The target is a C40 family peptidase from Priestia megaterium.

Target sequence: MDGIVGPATLNALNNASTSTTGSSTVNSSTQETASDIVAYSKKFIGVPYVLGGTSPSGFDCSGFIYYVFKNGGGVTVPRTVATLYQSGKSTSTPNVGDIVFFDITGGPSHAGIYIGNGQFIHAGSSTGVTIASLSNSYWALRYLGSKSVL

Starting binder sequence: GAAAAALAALLYRFNKKNPGNKEEMKQFFREHPEEFEAFLREMASSGHPKLVFMMMSVLEEEAERQQ

The two are predicted to dock like this:
Amino acid sequence: MDGIVGPATLNALNNASTSTTGSSTVNSSTQETASDIVAYSKKFIGVPYVLGGTSPSGFDCSGFIYYVFKNGGGVTVPRTVATLYQSGKSTSTPNVGDIVFFDITGGPSHAGIYIGNGQFIHAGSSTGVTIASLSNSYWALRYLGSKSVL
Amino acid sequence: GAAAAALAALLYRFNKKNPGNKEEMKQFFREHPEEFEAFLREMASSGHPKLVFMMMSVLEEEAERQQ
């Protein structure tokens, strides 16, 4: 007999049943979803940046986030940086799985997924999917904060 | 001003898919970073997504070079 449920099915049930958010201690189902998303996102390190891209053949920054939340976490999030920024709940410090936002071109115009230890994973316009640091001077100067969409 | 006209001329040549134009854009950014970024913001507000992408790529490469 195969396993009872797959990770995506379990995450969907946990997301639907959770009602506690905003506590300093995140509930276990939100933590599991965030952990699944982050682990899944790392599979795409090296995928090139493609304007408008939403697949492993090429991503833009919000297309990467859209893809990994949907396929790694079973969560559909808005497609653009602006709509992600508008829909998220601000967090005072980033938690794993939060979206980190940057002002490159005027307002929230770039984004990535916080993975802990001051680091985020993103589809960079020059690097493709890579891990970067919030303490890097380029990113730190442009940082707008973090938001939860879970 | 003269820097803005130089950037516009460079960006026009960039649309011809000339690899040397990206190095010229990087050099322009090093010499005139504030004007480059102001023009980037104007292009983003004016709906020029391919140009905006290429200018963002220049910024990101320069940030990586400085690390």

All structures and outcomes here are computed, not measured, with each effect inferred by comparing predicted interfaces.

## Step 1

Problem: What is the predicted binding consequence of F53T+M56Q+E60Y+A63L?

Solution: Decline, a large one, with no reliable pose. These mutations all sit in binder helix 4. Originally, F53 rests on target Y49 and S125, M56 on I104 and T105, and A63 on Y138. Binder E60 lies against target G124, S125 and W139 and hydrogen-bonds to S125 and S126. No single mutation can be blamed.

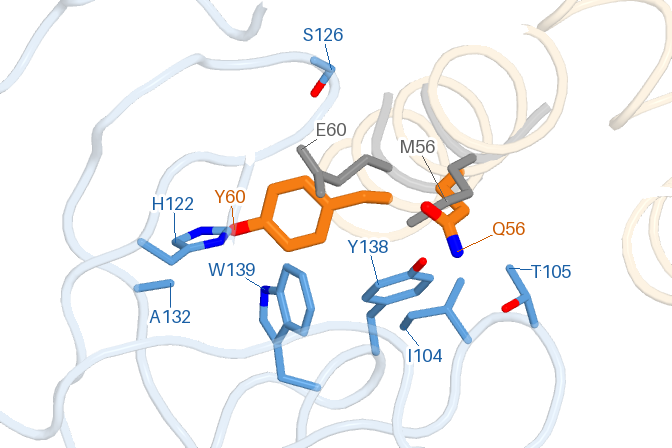
E60Y and M56Q overlaid on the earlier pose near target I104, T105 and W139, with old side chains gray, new ones orange and target residues blue. Dashes in these pictures mark polar contacts in a single prediction; a bond that most other predictions lack is treated as absent in the text.

## Step 2

Problem: Quick check on S57Q+E60Y: predicted gain, loss or wash?

Solution: A large loss, leaving the binder's placement uncertain. Glutamine needs more room than binder S57, which sits against target S125. Tyrosine probably cannot reproduce the hydrogen bonds that E60's carboxylate accepts from the same loop.

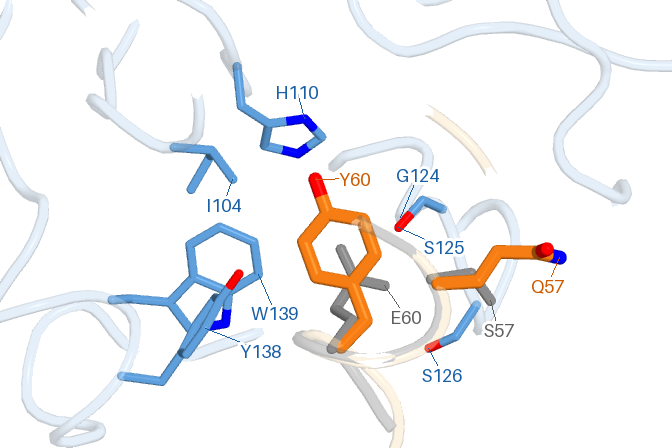
E60Y and S57Q overlaid on the earlier pose near target G124, S125 and S126.

## Step 3

Problem: Could E60Y+E64R weaken the predicted interaction?

Solution: Yes, greatly, and no dependable pose emerges. Binder E64, also in helix 4, only grazes target T127, so losing E60 is the likelier cause, although both mutations remove negative charge.

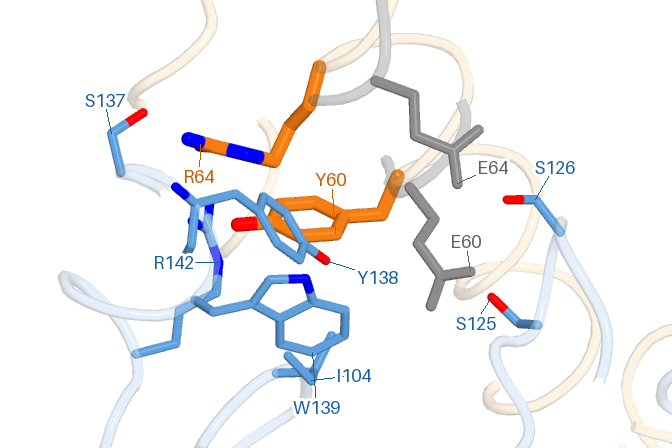
E60Y and E64R overlaid on the earlier pose near target S125, S126 and W139.

## Step 4

Problem: Is predicted binding lost with E60M+E64R?

Solution: Yes, it declines sharply, with no clear docking. Methionine is slimmer than tyrosine but is a poor hydrogen-bond partner for target S125 and S126. This suggests that bulk is not the only issue at binder position 60, though E64R is again present.

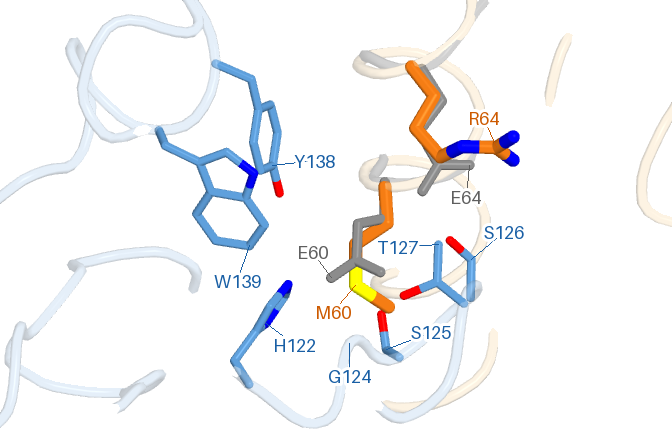
E60M and E64R overlaid on the earlier pose near target S125, S126 and T127.

## Step 5

Problem: Which word describes the expected effect of E60N+Q67L on binding?

Solution: Decline, again large and without a trustworthy pose. Asparagine is polar but shorter than glutamate and uncharged, so it may not satisfy the target's serine loop. Leucine also replaces the binder's terminal Q67, which touches target N136.

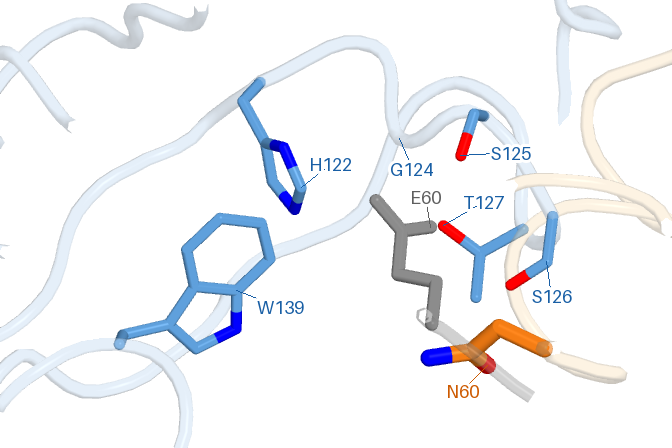
E60N overlaid on the earlier pose near target G124, S125 and S126.

## Step 6

Problem: Is M56R+E61D a modelled gain, loss or wash?

Solution: Gain. In binder helix 4, R56 keeps methionine's packing on target I104 and T105 and adds hydrogen bonds to H110 and the backbone of S109. Arginine suits such a site, with a long nonpolar stem and a hydrogen-donating tip. Binder D61 hydrogen-bonds to target S126, which E61 simply rested against. Both mutations carry forward in the best design so far.

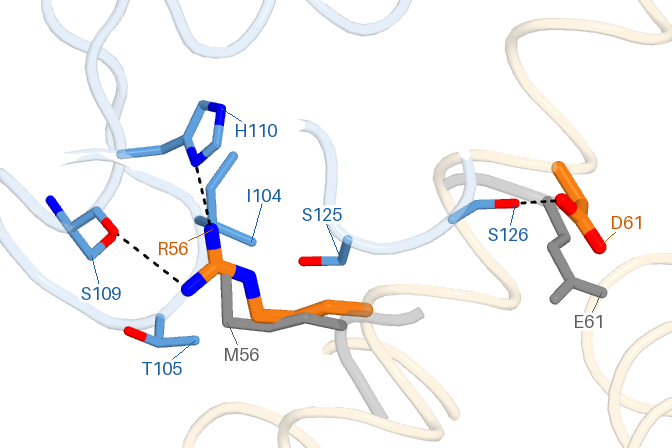
M56R and E61D with target I104, T105, S109, H110 and S126.

## Step 7

Problem: Might L40H+F53W+E60D+E64L weaken modelled binding?

Solution: Yes, severely, and the pose becomes uncertain. Binder L40, in helix 3, lies on target T105, while F53 covers Y49, L51 and S125. Histidine adds polarity and tryptophan adds bulk. Aspartate keeps E60's charge but may lack its reach. These effects cannot be separated from each other or from E64L.

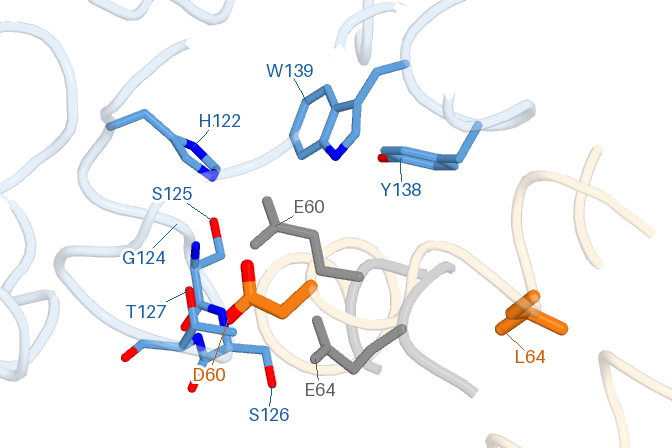
E60D and E64L overlaid on the earlier pose near target S125, S126 and T127.

## Step 8

Problem: Does R56M+S57A cost predicted binding?

Solution: Yes, it declines. Binder M56 still packs on target I104 and T105, and A57 keeps serine's contacts with S125 and S126. The hydrogen bonds to target S109 and H110 disappear, which supports a role for the arginine tip, although S57A may contribute.

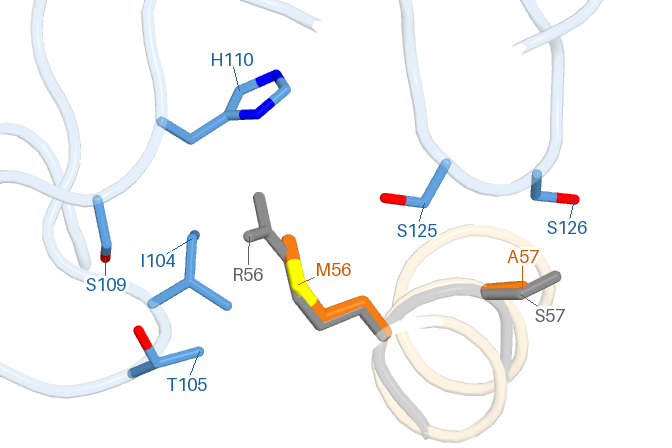
R56M and S57A with target S109, H110, S125 and S126.

## Step 9

Problem: Sum up the predicted binding effect of L40M+R41N.

Solution: Decline, a steep one, with no settled pose. Binder L40 and R41 both press on target T105 from helix 3. Methionine changes the shape of that surface, and asparagine is shorter and less suited to a helix, so either could disturb the fit.

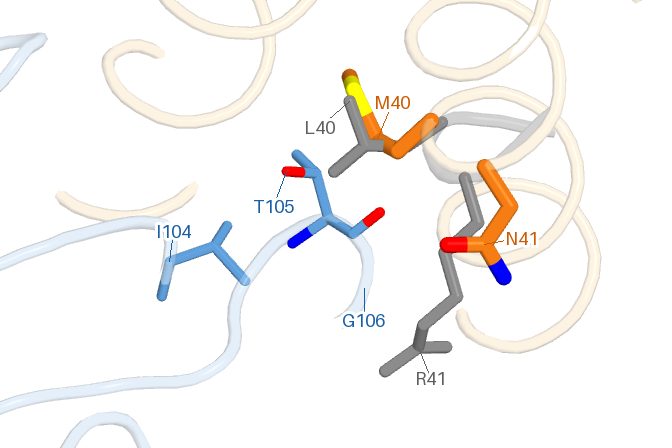
R41N and L40M overlaid on the earlier pose near target I104, T105 and G106.

## Step 10

Problem: Quick check on L40F+L59Y+D61E+Q67N: expected gain, loss or wash?

Solution: A heavy loss, without a credible pose. Rings replace binder L40, against target T105, and helix 4's L59, against target Y138, so crowding is plausible. The mutations also alter the binder side chains meeting target S126 and N136, leaving the cause open.

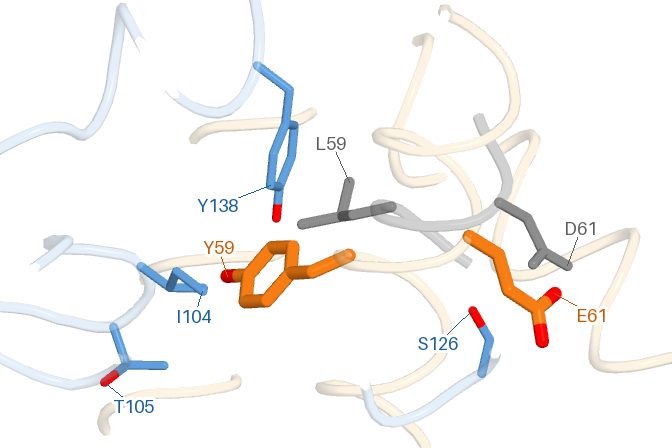
L59Y and D61E with target S126 and Y138.

## Step 11

Problem: Could L59I+E64V weaken the computed interaction?

Solution: Yes, considerably, and the binder cannot be placed reliably. Both new side chains branch close to the backbone, which helices tolerate less well. That may unsettle helix 4 or spoil the fit that binder L59 has with target Y138.

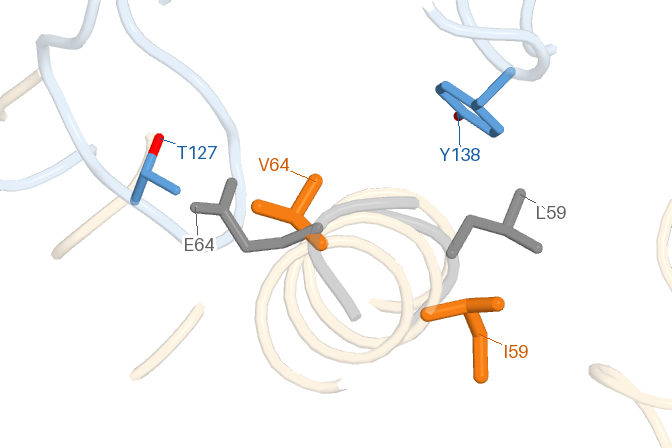
L59I and E64V overlaid on the earlier pose near target T127 and Y138.

## Step 12

Problem: Is predicted binding lost with A2S+F29Y+F53V+D61E?

Solution: No, it is gained, and all four mutations carry forward. Binder V53 keeps the contacts with target Y49 and L51 but leaves S125. Binder P49 now meets target L51 and E60 reaches Y138, while R56 loses T105. The smaller valine may let helix 4 settle differently, though nothing isolates it.

Binder E61 only brushes target S126, so D61's hydrogen bond appears dispensable. Y29, in binder helix 2, grazes target R142, and S2, in helix 1, makes no lasting contact.

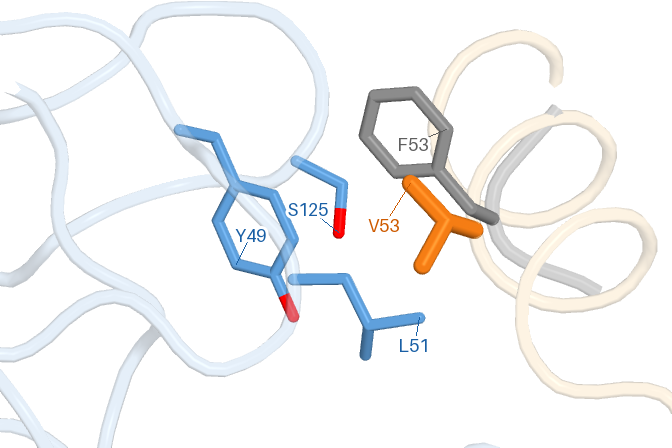
F53V with target Y49, L51 and S125.

## Step 13

Problem: What does A44L+V53P do to modelled binding?

Solution: Decline, a large one, with no convincing pose. Binder A44, in helix 3, sits against target T105, where leucine may not fit. Proline lacks a backbone amide hydrogen and could distort helix 4 where V53 meets target Y49 and L51.

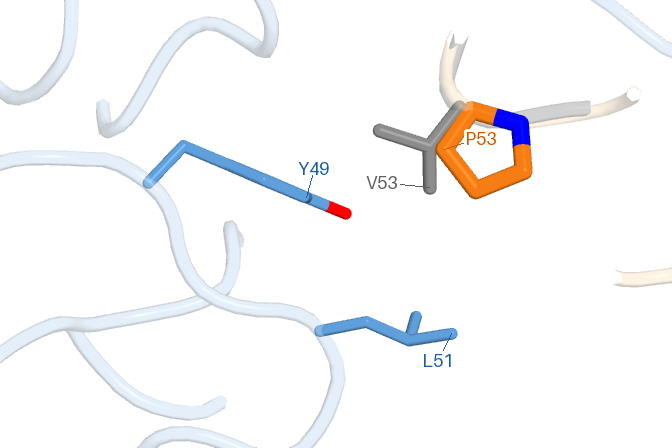
V53P with target Y49 and L51.

## Step 14

Problem: Is R41Q+R56K+L59I+E60K a predicted gain, loss or wash?

Solution: A major loss, and the docking is unresolved. E60K puts a positive charge where the binder accepts hydrogen bonds from the backbone of target S125 and S126. Lysine at 56 may not bridge target S109 and H110 as arginine does. The other mutations affect packing on target T105 and Y138, so there are several suspects.

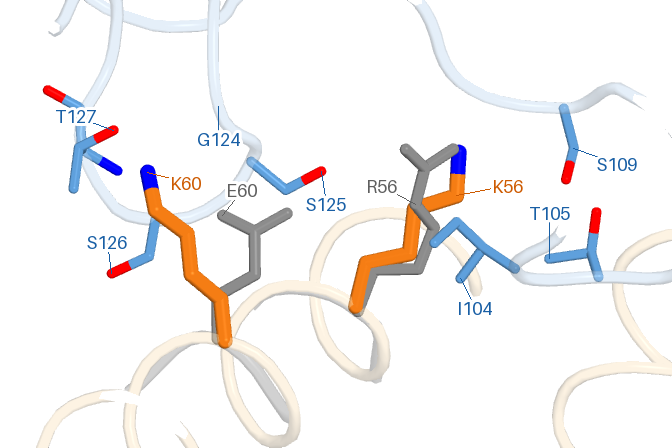
E60K and R56K overlaid on the earlier pose near target S109, S125 and S126.

## Step 15

Problem: Might E37S+S57T+L59I+Q67M weaken expected binding?

Solution: Yes, substantially, with no dependable pose. Serine cannot keep the salt bridge from binder E37, in helix 3, to target R142. Threonine and isoleucine add branching beside the target's serine loop and Y138, and methionine replaces the binder glutamine at target N136. L59I has now appeared in three poor variants, but never alone.

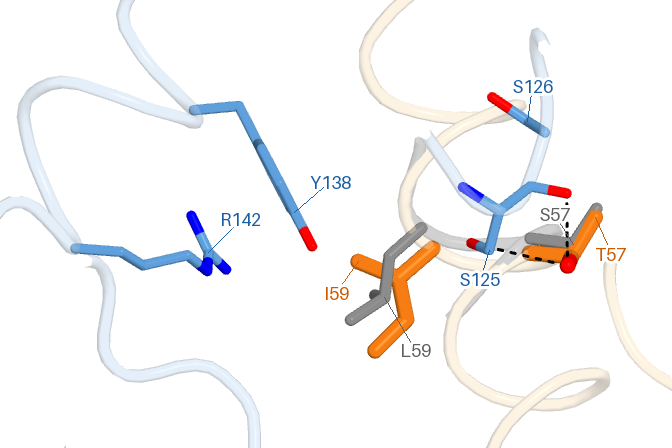
S57T and L59I with target S125, S126 and Y138.

## Step 16

Problem: Does S45R+E64L cost modelled binding?

Solution: No, it improves, and both mutations join the best design so far. Binder position 45, in helix 3, has no lasting target contact before or after. L64 lightly touches target S126 as well as T127. Binder R56 regains target T105, and E60 adds packing and a hydrogen bond with S126. Both new residues favor helices, so the benefit may be indirect. E64L now looks a less likely culprit in step 7.

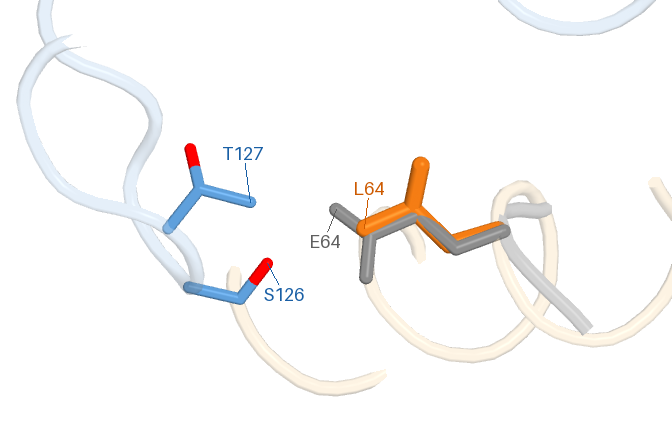
E64L with target S126 and T127.

## Step 17

Problem: Which word describes the predicted binding consequence of N15M+L59M?

Solution: Improvement, and both mutations carry forward. Binder M59 packs on target Y138 as leucine did, and its flexible, unbranched chain may follow the ring better. Position 15, in binder helix 1, remains without steady target contact. Binder E60 actually loses its added S126 contacts and a hydrogen bond to the backbone of target T127, so the contacts do not explain the gain.

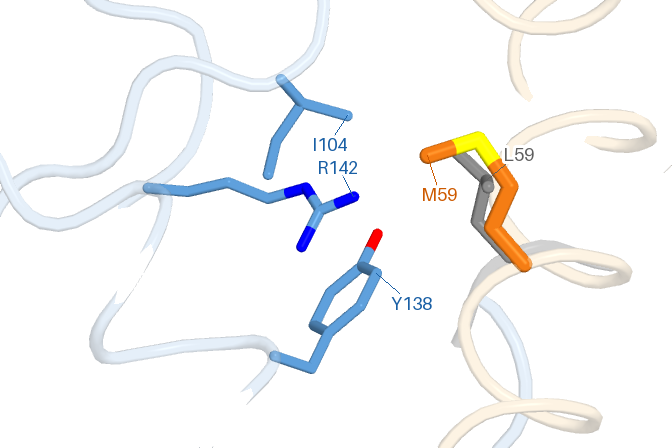
L59M with target I104, Y138 and R142.

## Step 18

Problem: Quick check on E37Y+L64T: computed gain, loss or wash?

Solution: A large loss, leaving no reliable pose. As in step 15, binder position 37 loses the negative charge that pairs with target R142, a plausible shared cause. Threonine at the lightly engaged position 64 could also destabilize helix 4.

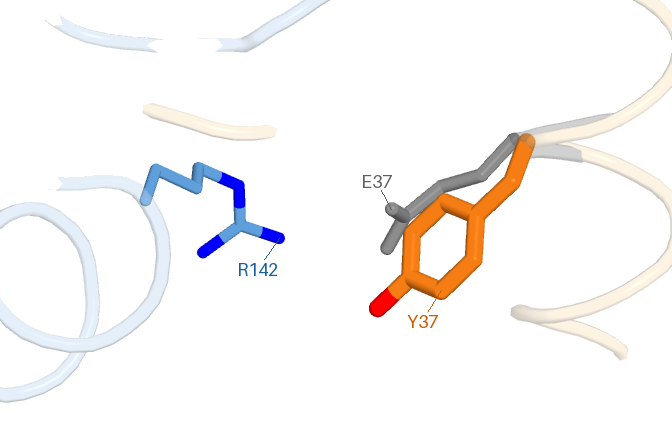
E37Y overlaid on the earlier pose near target R142.

## Step 19

Problem: Could N21A+S57A weaken the predicted interaction?

Solution: Yes, greatly, and the pose becomes uncertain. Binder N21, in helix 2, has no steady target contact, and alanine at 57 preserved the packing on target S125 and S126 in step 8. The contacts therefore leave this drop unexplained. The serine hydroxyl may matter, or N21 may support the binder's fold.

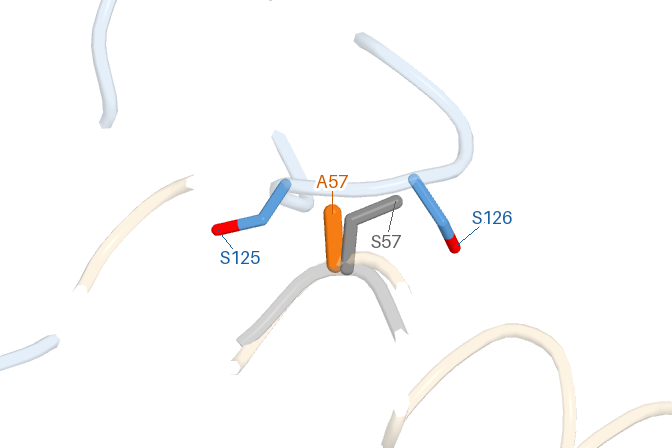
S57A overlaid on the earlier pose near target S125 and S126.

## What this target wants

The best design overall comes from step 17 and differs from the start by A2S+N15M+F29Y+S45R+F53V+M56R+L59M+E64L. It is predicted to bind far better, with a confidently modelled interface.

Final binder sequence: GSAAAALAALLYRFMKKNPGNKEEMKQFYREHPEEFEAFLREMARSGHPKLVVMMRSVMEEEALRQQ

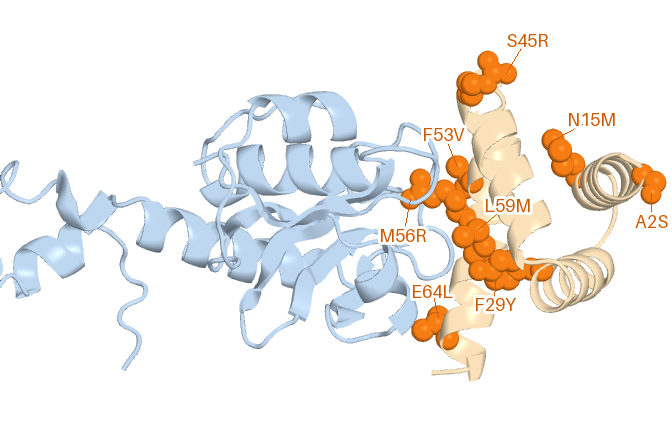
The whole final complex, with the target pale blue, the binder pale orange and the side chains that differ from the start as orange spheres.

On binder helix 4, the predictions favor glutamate at 60, hydrogen-bonding to target S125 and S126 and packing near Y138 and W139. They favor arginine at 56, lying along target I104 and reaching S109 and H110, and a small serine at 57. Nonpolar side chains complete this face: binder P49 and V53 at the target's Y49 and L51 patch, and M59 and A63 on target Y138. Position 61 accommodates either acidic residue.

On binder helix 3, they favor glutamate at 37 opposite target R142, with L40, R41 and A44 around target T105.

Mutations always came in groups, so the cautions are inferences. The predictions argue against replacing binder E60, even with aspartate, removing the charge at 37, or disturbing the residues around target T105. They also disfavor proline at 53, alanine at 57, and isoleucine or tyrosine at 59.